Substitutions in a minibinder against a ribonuclease P protein component

The target is the ribonuclease P protein component from Bdellovibrionota.

Target sequence: MSSKGKLSFPPSARIRRKAEFERVQSLGKRHASTHFVILFAPAPAGESRLGTIISKKVDKRAARRNRLRRRLREIFRSNRAKLTKIVDLVIIARREATELEFCEVEQELNRSLLKIRLLETV

Starting binder sequence: GFELILSPKKGIVTGKSKDPNAIITEVIAEIKDGKIHVSLKDKDGNITKASFPEEPNVFPILRVQGKNILIFIEKDENGNYHITIGEVELEQ

The two are predicted to dock like this:
């Protein structure tokens, strides 16, 4: 037996509609770290999905905000199959999040995911 | 956007935008009845209100003038609430 697509992140796994963000915000749990706030709720579609919220106040440069979105998607892609629960996960960037190096973003998010038990040490 | 510091002792803070193109021109944040109340006045004079528990990390998304507005509430080391209000993009 083999599995395929364990690191896949299809377009359907992106949270894009305002109503979907509002659902996670109203029903979900919250965890804050220095540069991110993570919201999460059970995923209605039966697969884990990612939404990102980056304010122009965090960084006025669209290219920098888009780079952070790509980094968040990559980190989610690499963790998606390892999540302990199937969740809608919303990551809200806080001040200076666009200034972090990739490894700093990854370390901070992984620590948060461990604390909220969406990842576990093996 | 806005950055306001709300002291529990004073219980209220206001801010006005210096940007002539801002969709939100004034903000009032007030501690009342154990909640933080935020009023956002837009460029047409319409007011959008929200209220939050008196605690950090409350992040509602509001719709003002067709834009999505996020409100952060953090408590600083002096016990004051640092309230950040700004337009956000929900899409790539």
């Amino acid at each position: 037996m083999s599995s395929k697509g364990k690191l896949s992140f299809p377009p359907s796994a992106r949270i894009r509609r305002k109503a979907e963000f509002e659902r996670v915000q109203s029903l979900g749990k919250r965890h804050a770290s220095t540069h991110f706030v993570i919201l999460f709720a059970p995923a209605p579609a039966g697969e884990s999905r990612l939404g990102t919220i980056i304010s122009k106040k965090v960084d006025k440069r669209a290219a920098r905000r888009n780079r952070l979105r790509r980094r968040l998607r990559e980190i989610f892609r690499s963790n998606r199959a390892k999540l302990t629960k199937i969740v809608d996960l919303v990551i809200i960037a806080r001040r200076e999040a666009t200034e972090l190096e990739f490894c700093e973003v990854e370390q901070e998010l992984n620590r948060s995911l461990l604390k909220i038990r969406l990842l576990e040490t093996v | 956007g806005f950055e306001l510091i709300l002291s529990p002792k004073k219980g209220i803070v206001t801010g006005k935008s210096k940007d002539p193109n801002a969709i939100i021109t004034e903000v009032i944040a007030e501690i009342k009845d154990g909640k933080i109340h935020v009023s956002l006045k837009d460029k047409d004079g319409n007011i959008t209100k929200a209220s939050f528990p008196e605690e950090p990390n409350v992040f509602p998304i509001l719709r003002v003038q067709g834009k999505n507005i996020l409100i952060f509430i953090e408590k600083d080391e002096n016990g004051n609430y640092h309230i950040t209000i700004g337009e956000v993009e929900l899409e790539q």

All structures and binding changes described here are computational predictions, and none is confirmed by measurement.

Design 1 introduces I61L and E74R into the starting binder, the initial incumbent, and is predicted to bind more loosely. No reliable pose emerges. Binder Ile61 only grazes target Phe21, Gln25 and Ile53, whereas Glu74 forms a salt bridge with target Arg94. Reversing that charge could cause repulsion, although the two substitutions are not separated.

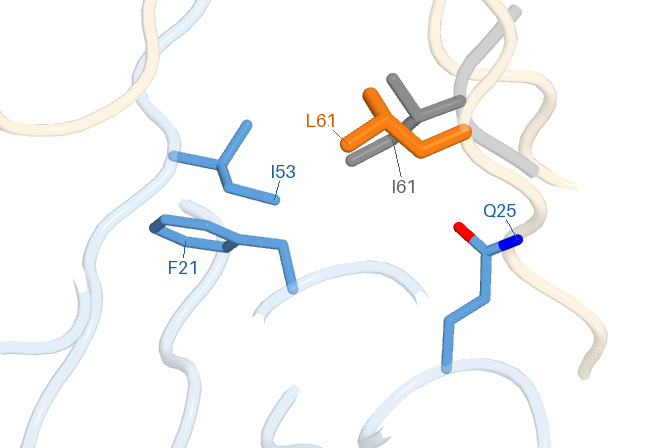
I61L beside target Phe21, Gln25 and Ile53, with the old side chain gray, the new one orange and target residues blue. Dashes in these pictures mark polar contacts in a single prediction; the discussion ignores those that don't recur across predictions.

In design 2, E3D is beneficial for predicted binding and is carried forward. On the binder's first strand, the shorter aspartate keeps the salt bridge to target Lys57 but no longer packs against it, while binder Phe59 gains contact with target Arg30. These small shifts do not clearly explain the improvement.

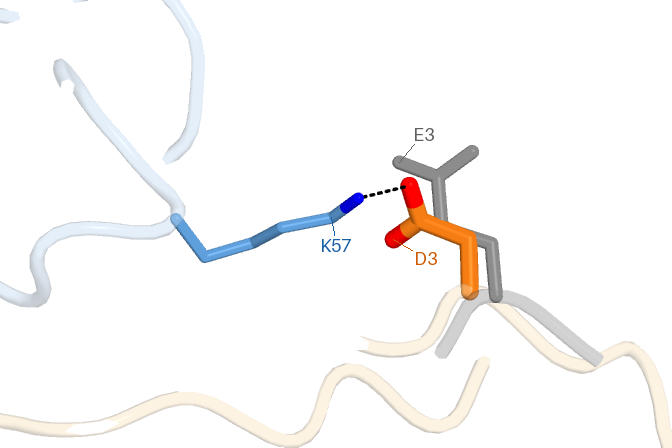
E3D beside target Lys57.

Design 3, bearing T48H and N57Y, is expected to stick to the target better than the incumbent and replaces it. Binder position 48 makes no lasting contact either way. Asn57 merely brushes target Arg30, but Tyr57 forms a backbone hydrogen bond with it and packs against Ala32 and Val37. Covering this nonpolar patch on the target's strands plausibly helps. Binder Phe59 also trades Arg30 for packing on Gln25, Leu70 reaches Ile53, and Glu87 loses a backbone hydrogen bond to Ser55.

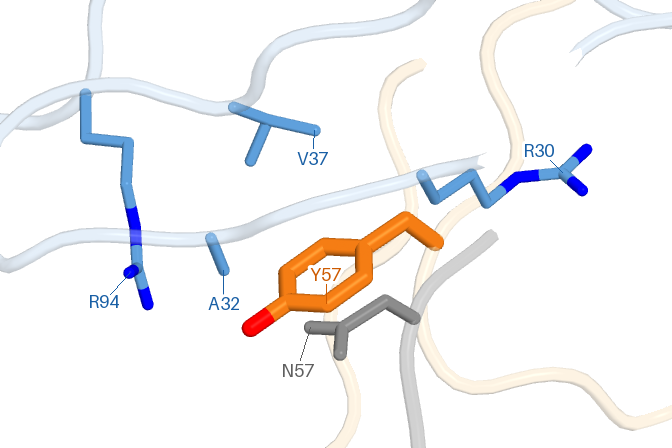
N57Y with target Arg30, Ala32, Val37 and Arg94.

With F59K, design 4 is predicted to bind much more loosely than the incumbent. Binder Phe59 rests against target Gln25, Leu39, Ile53 and Ile92, and the lysine variant cannot be placed with confidence. This largely hydrophobic site probably needs the ring and offers little compensation for burying a charge.

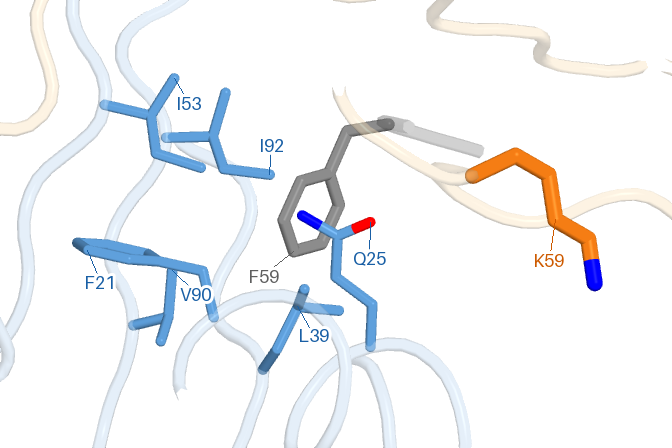
F59K among target Phe21, Gln25, Leu39, Ile53, Val90 and Ile92.

For modelled binding, E55Q in design 5 is detrimental. The binder loop's salt bridge to target Arg30 becomes a neutral hydrogen bond, and new packing of Tyr57 on that arginine does not make up the difference. Because glutamine is similar in size to glutamate, the charge itself appears to matter.

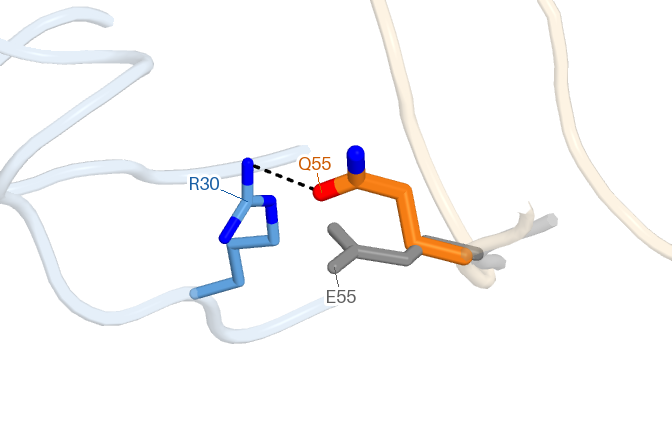
E55Q beside target Arg30.

Design 6, bearing K41R, Y81F and G86S, is expected to stick less well than the incumbent. Binder positions 41 and 81 have no persistent target contact before or after. Gly86, on the binder's last strand, scarcely meets target Ser55 and Lys57, whereas Ser86 hydrogen-bonds to the former and packs on the latter. These added contacts do not account for the decline.

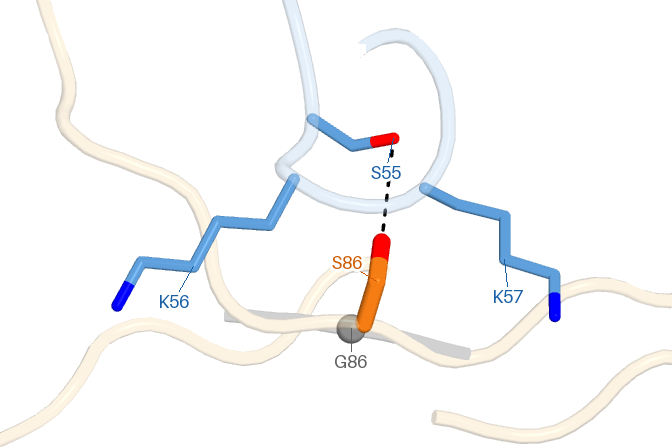
G86S with target Ser55, Lys56 and Lys57.

With Y57V, T84W and L90Y, design 7 is predicted to bind far more loosely, and its pose is uncertain. Valine may be too short to cover target Ala32 and Val37 as Tyr57 does. Larger rings may also crowd target Lys57, which Thr84 only skims, or Lys18 and Phe21, where Leu90 packs. No single cause can be assigned.

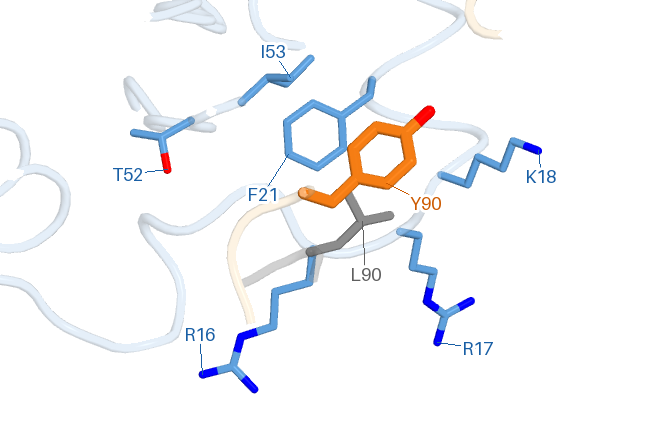
L90Y with target Arg16, Arg17, Lys18, Phe21, Thr52 and Ile53.

In design 8, T25V together with G86S is detrimental to computed binding. Binder position 25 stays out of steady contact, and Ser86 again hydrogen-bonds to target Ser55 and packs on Lys57. The contacts leave the loss unexplained, and the incumbent stands.

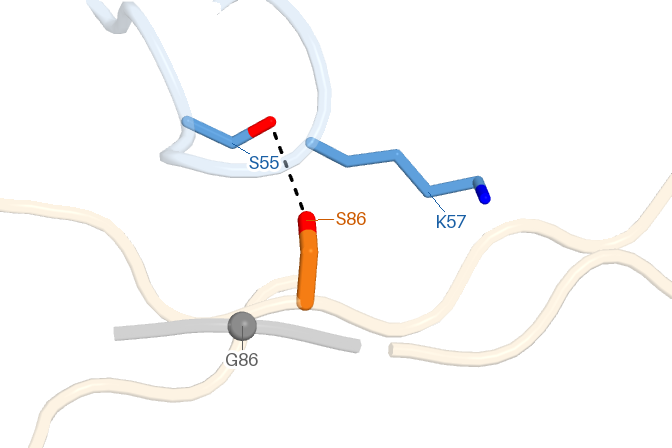
G86S beside target Ser55 and Lys57.

Design 9, bearing I61Q and E91L, is expected to stick far worse than the incumbent and yields no dependable pose. In the incumbent, Ile61 packs against target Lys18 and forms a backbone hydrogen bond with it, while Glu91 hydrogen-bonds to Thr52, lies against Arg69 and pairs with Arg73. Making the first site polar and stripping the charge from the second could each be costly.

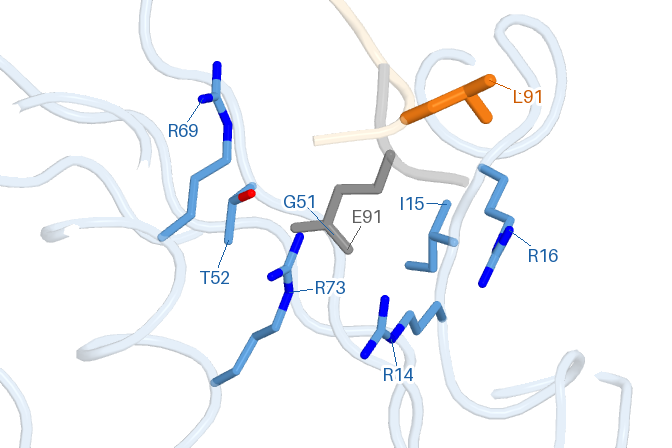
E91L with target Arg14, Ile15, Arg16, Gly51, Thr52, Arg69 and Arg73.

With D3E and E87H, design 10 is predicted to bind much more loosely. Binder Asp3 pairs with target Arg95 in the incumbent, and Glu3 preserves that bridge. Glu87 packs on target Lys56 and forms a salt bridge with it, but His87 makes only glancing contact with Ser55 and Lys56. The lost charge pair is a likely cause, though undoing the favorable E3D may contribute.

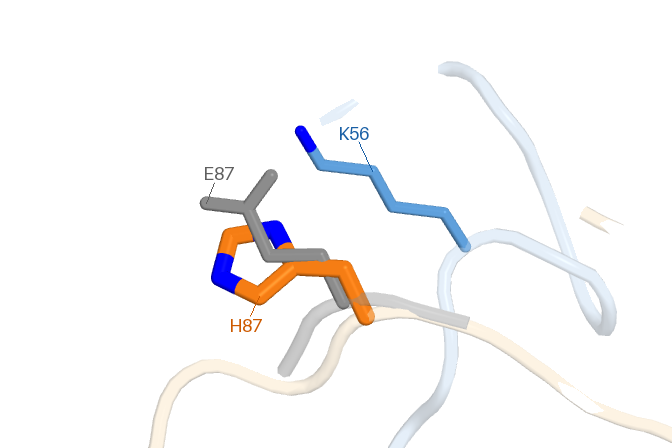
E87H beside target Lys56.

For predicted binding, the combination of D3Y, E55Q and Y57L in design 11 is about neutral and is not retained. Binder Tyr3 packs on target Arg95 instead of pairing with it, Gln55 loses hold of Arg30, and Glu91 loses its bridge to Arg73. Leu57 gives up tyrosine's backbone hydrogen bond and Ala32 contact but packs on Arg30, Val37 and Leu39. Since E55Q alone is unfavorable, the new packing may offset the lost salt bridges.

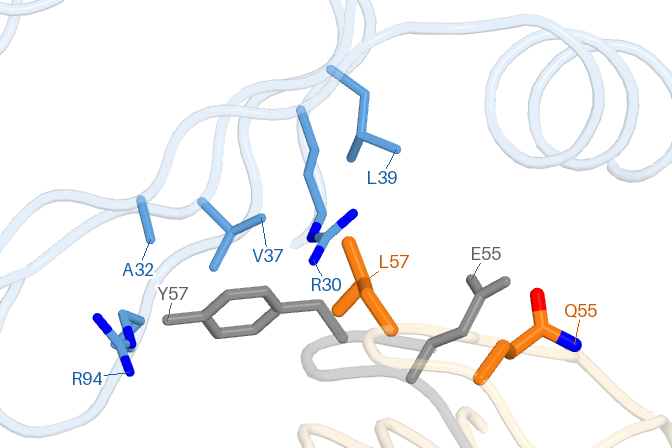
Y57L and E55Q with target Arg30, Ala32, Val37, Leu39 and Arg94.

Design 12, bearing F2A and E87K, is expected to stick far worse than the incumbent. Binder position 2 has only marginal contact with target Lys57 in either form. Lys87 packs on target Lys56 and shares a backbone hydrogen bond with it, but puts like charges together where there was a salt bridge, which is probably unfavorable. The Asp3 bridge to Arg95 and the Tyr57 hydrogen bond to Arg30 also disappear.

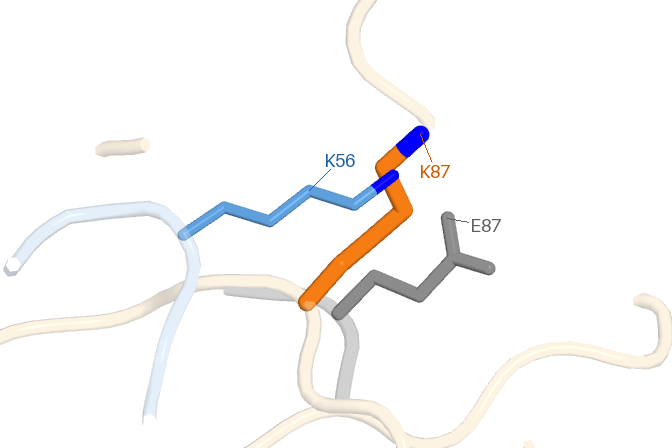
E87K beside target Lys56.

With F2L, E87N and E91K, design 13 is predicted to bind far more loosely, with no convincing pose. Binder Phe2 has little target contact to lose. The other substitutions remove the acidic partners of target Lys56 and Arg73, and a lysine at position 91 could be repelled by the nearby arginines.

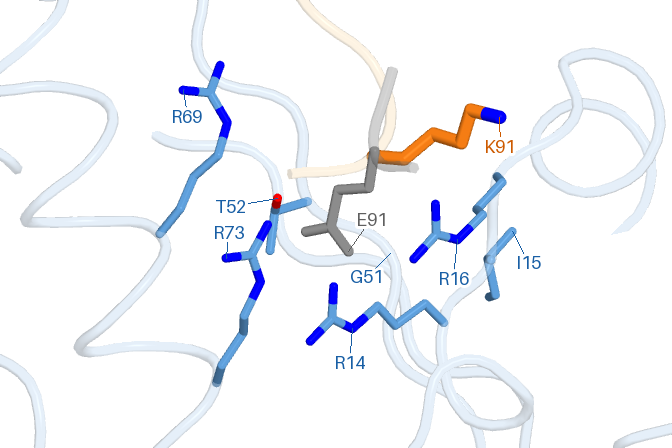
E91K with target Arg14, Ile15, Arg16, Gly51, Thr52, Arg69 and Arg73.

In design 14, E74Q, E87Q and V88P together are strongly detrimental to modelled binding, and the pose is again unresolved. The glutamines neutralize the binder's partners for target Arg94 and Lys56. Proline replaces a valine that packs on target Ile53 and Ser55 and may distort the neighboring backbone. Any of the three could contribute.

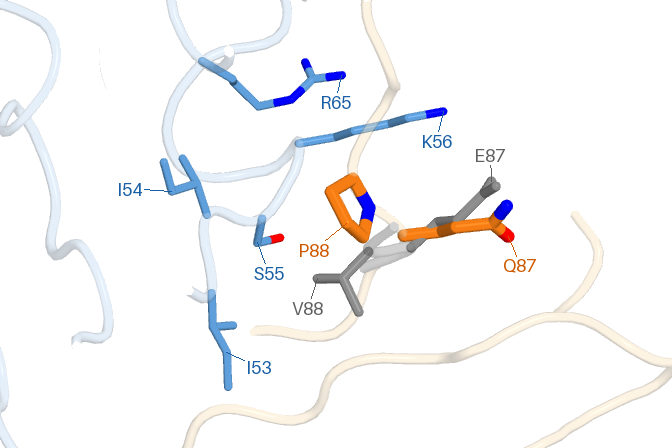
V88P and E87Q laid onto the earlier design's pose, with target Ile53, Ile54, Ser55, Lys56 and Arg65.

Design 15, bearing I24V, P60A and G86S, is expected to stick far better than the incumbent and takes its place. Binder position 24 makes no steady contact, and Ala60 loses proline's faint contact with target Gln25. Ser86 packs on target Lys57 and now hydrogen-bonds to its backbone rather than to Ser55, while Phe59 gains packing on Phe21. Removing proline may let the strand carrying Phe59 settle more favorably. G86S also appears in two weaker designs, so any benefit from it seems to depend on context, and no substitution is isolated here.

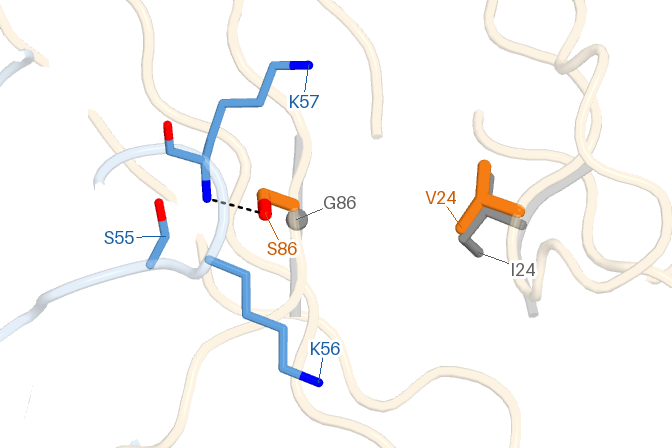
G86S and I24V, with target Ser55, Lys56 and Lys57.

With G15S and N68D, design 16 is predicted to bind about as tightly as the incumbent, which is kept. Neither binder strand position touches the target consistently before or after, in keeping with the unchanged outcome.

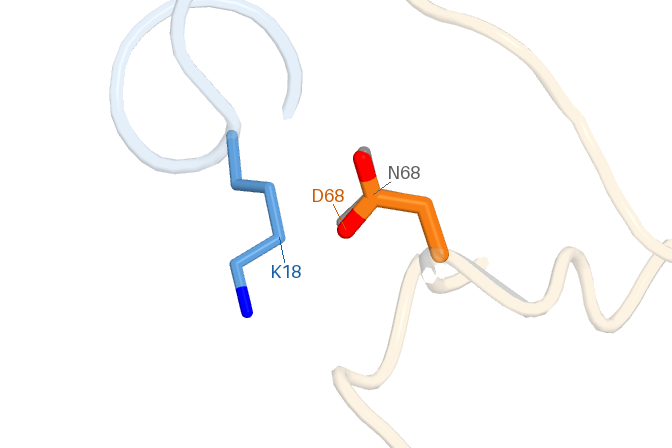
N68D with target Lys18.

The best binder overall is design 15, which carries E3D, I24V, T48H, N57Y, P60A and G86S. It has a confidently modelled interface and is predicted to bind far better than the starting sequence.

Final binder sequence: GFDLILSPKKGIVTGKSKDPNAIVTEVIAEIKDGKIHVSLKDKDGNIHKASFPEEPYVFAILRVQGKNILIFIEKDENGNYHITISEVELEQ

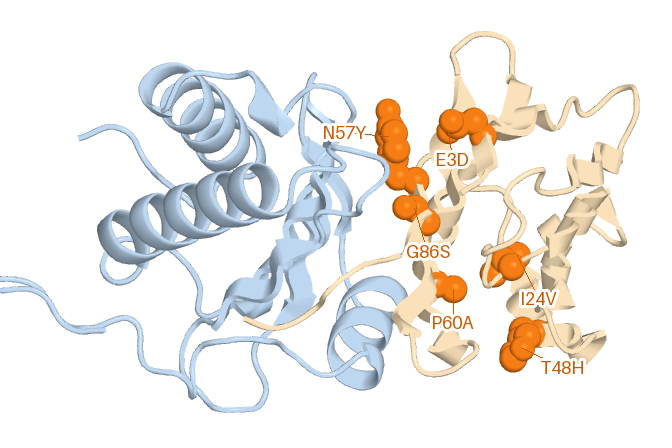
The final complex, with the target pale blue, the binder pale orange and side chains that differ from the start as orange spheres.

The predictions favor a hydrophobic center bordered by acidic side chains. The center is binder Phe59, against target Phe21, Gln25, Leu39, Ile53 and Ile92. Beside it, position 57 suits a sizeable hydrophobic residue covering target Val37, with tyrosine preferred and leucine tolerated in one combination. Binder Leu70 and Phe72 extend the packing over Ile53, Val37 and Ile92, while Ile61 and Leu90 meet Lys18 and Phe21.

Around this center, the best model pairs binder Asp3 with target Lys57, Glu55 with Arg30, Glu74 with Arg94, Glu87 with Lys56, Glu89 with Arg65 and Glu91 with Arg14, although the partners of Asp3 and Glu91 vary between models. Ser86 and Glu87 also hydrogen-bond to the backbone of the target's Lys56–Lys57 loop, with Ser86 favored only alongside Val24 and Ala60. The predictions argue against lysine at position 59 and against neutralizing Glu55. They also discourage replacing Glu74, Glu91 and especially Glu87, although those residues are only ever changed together with others.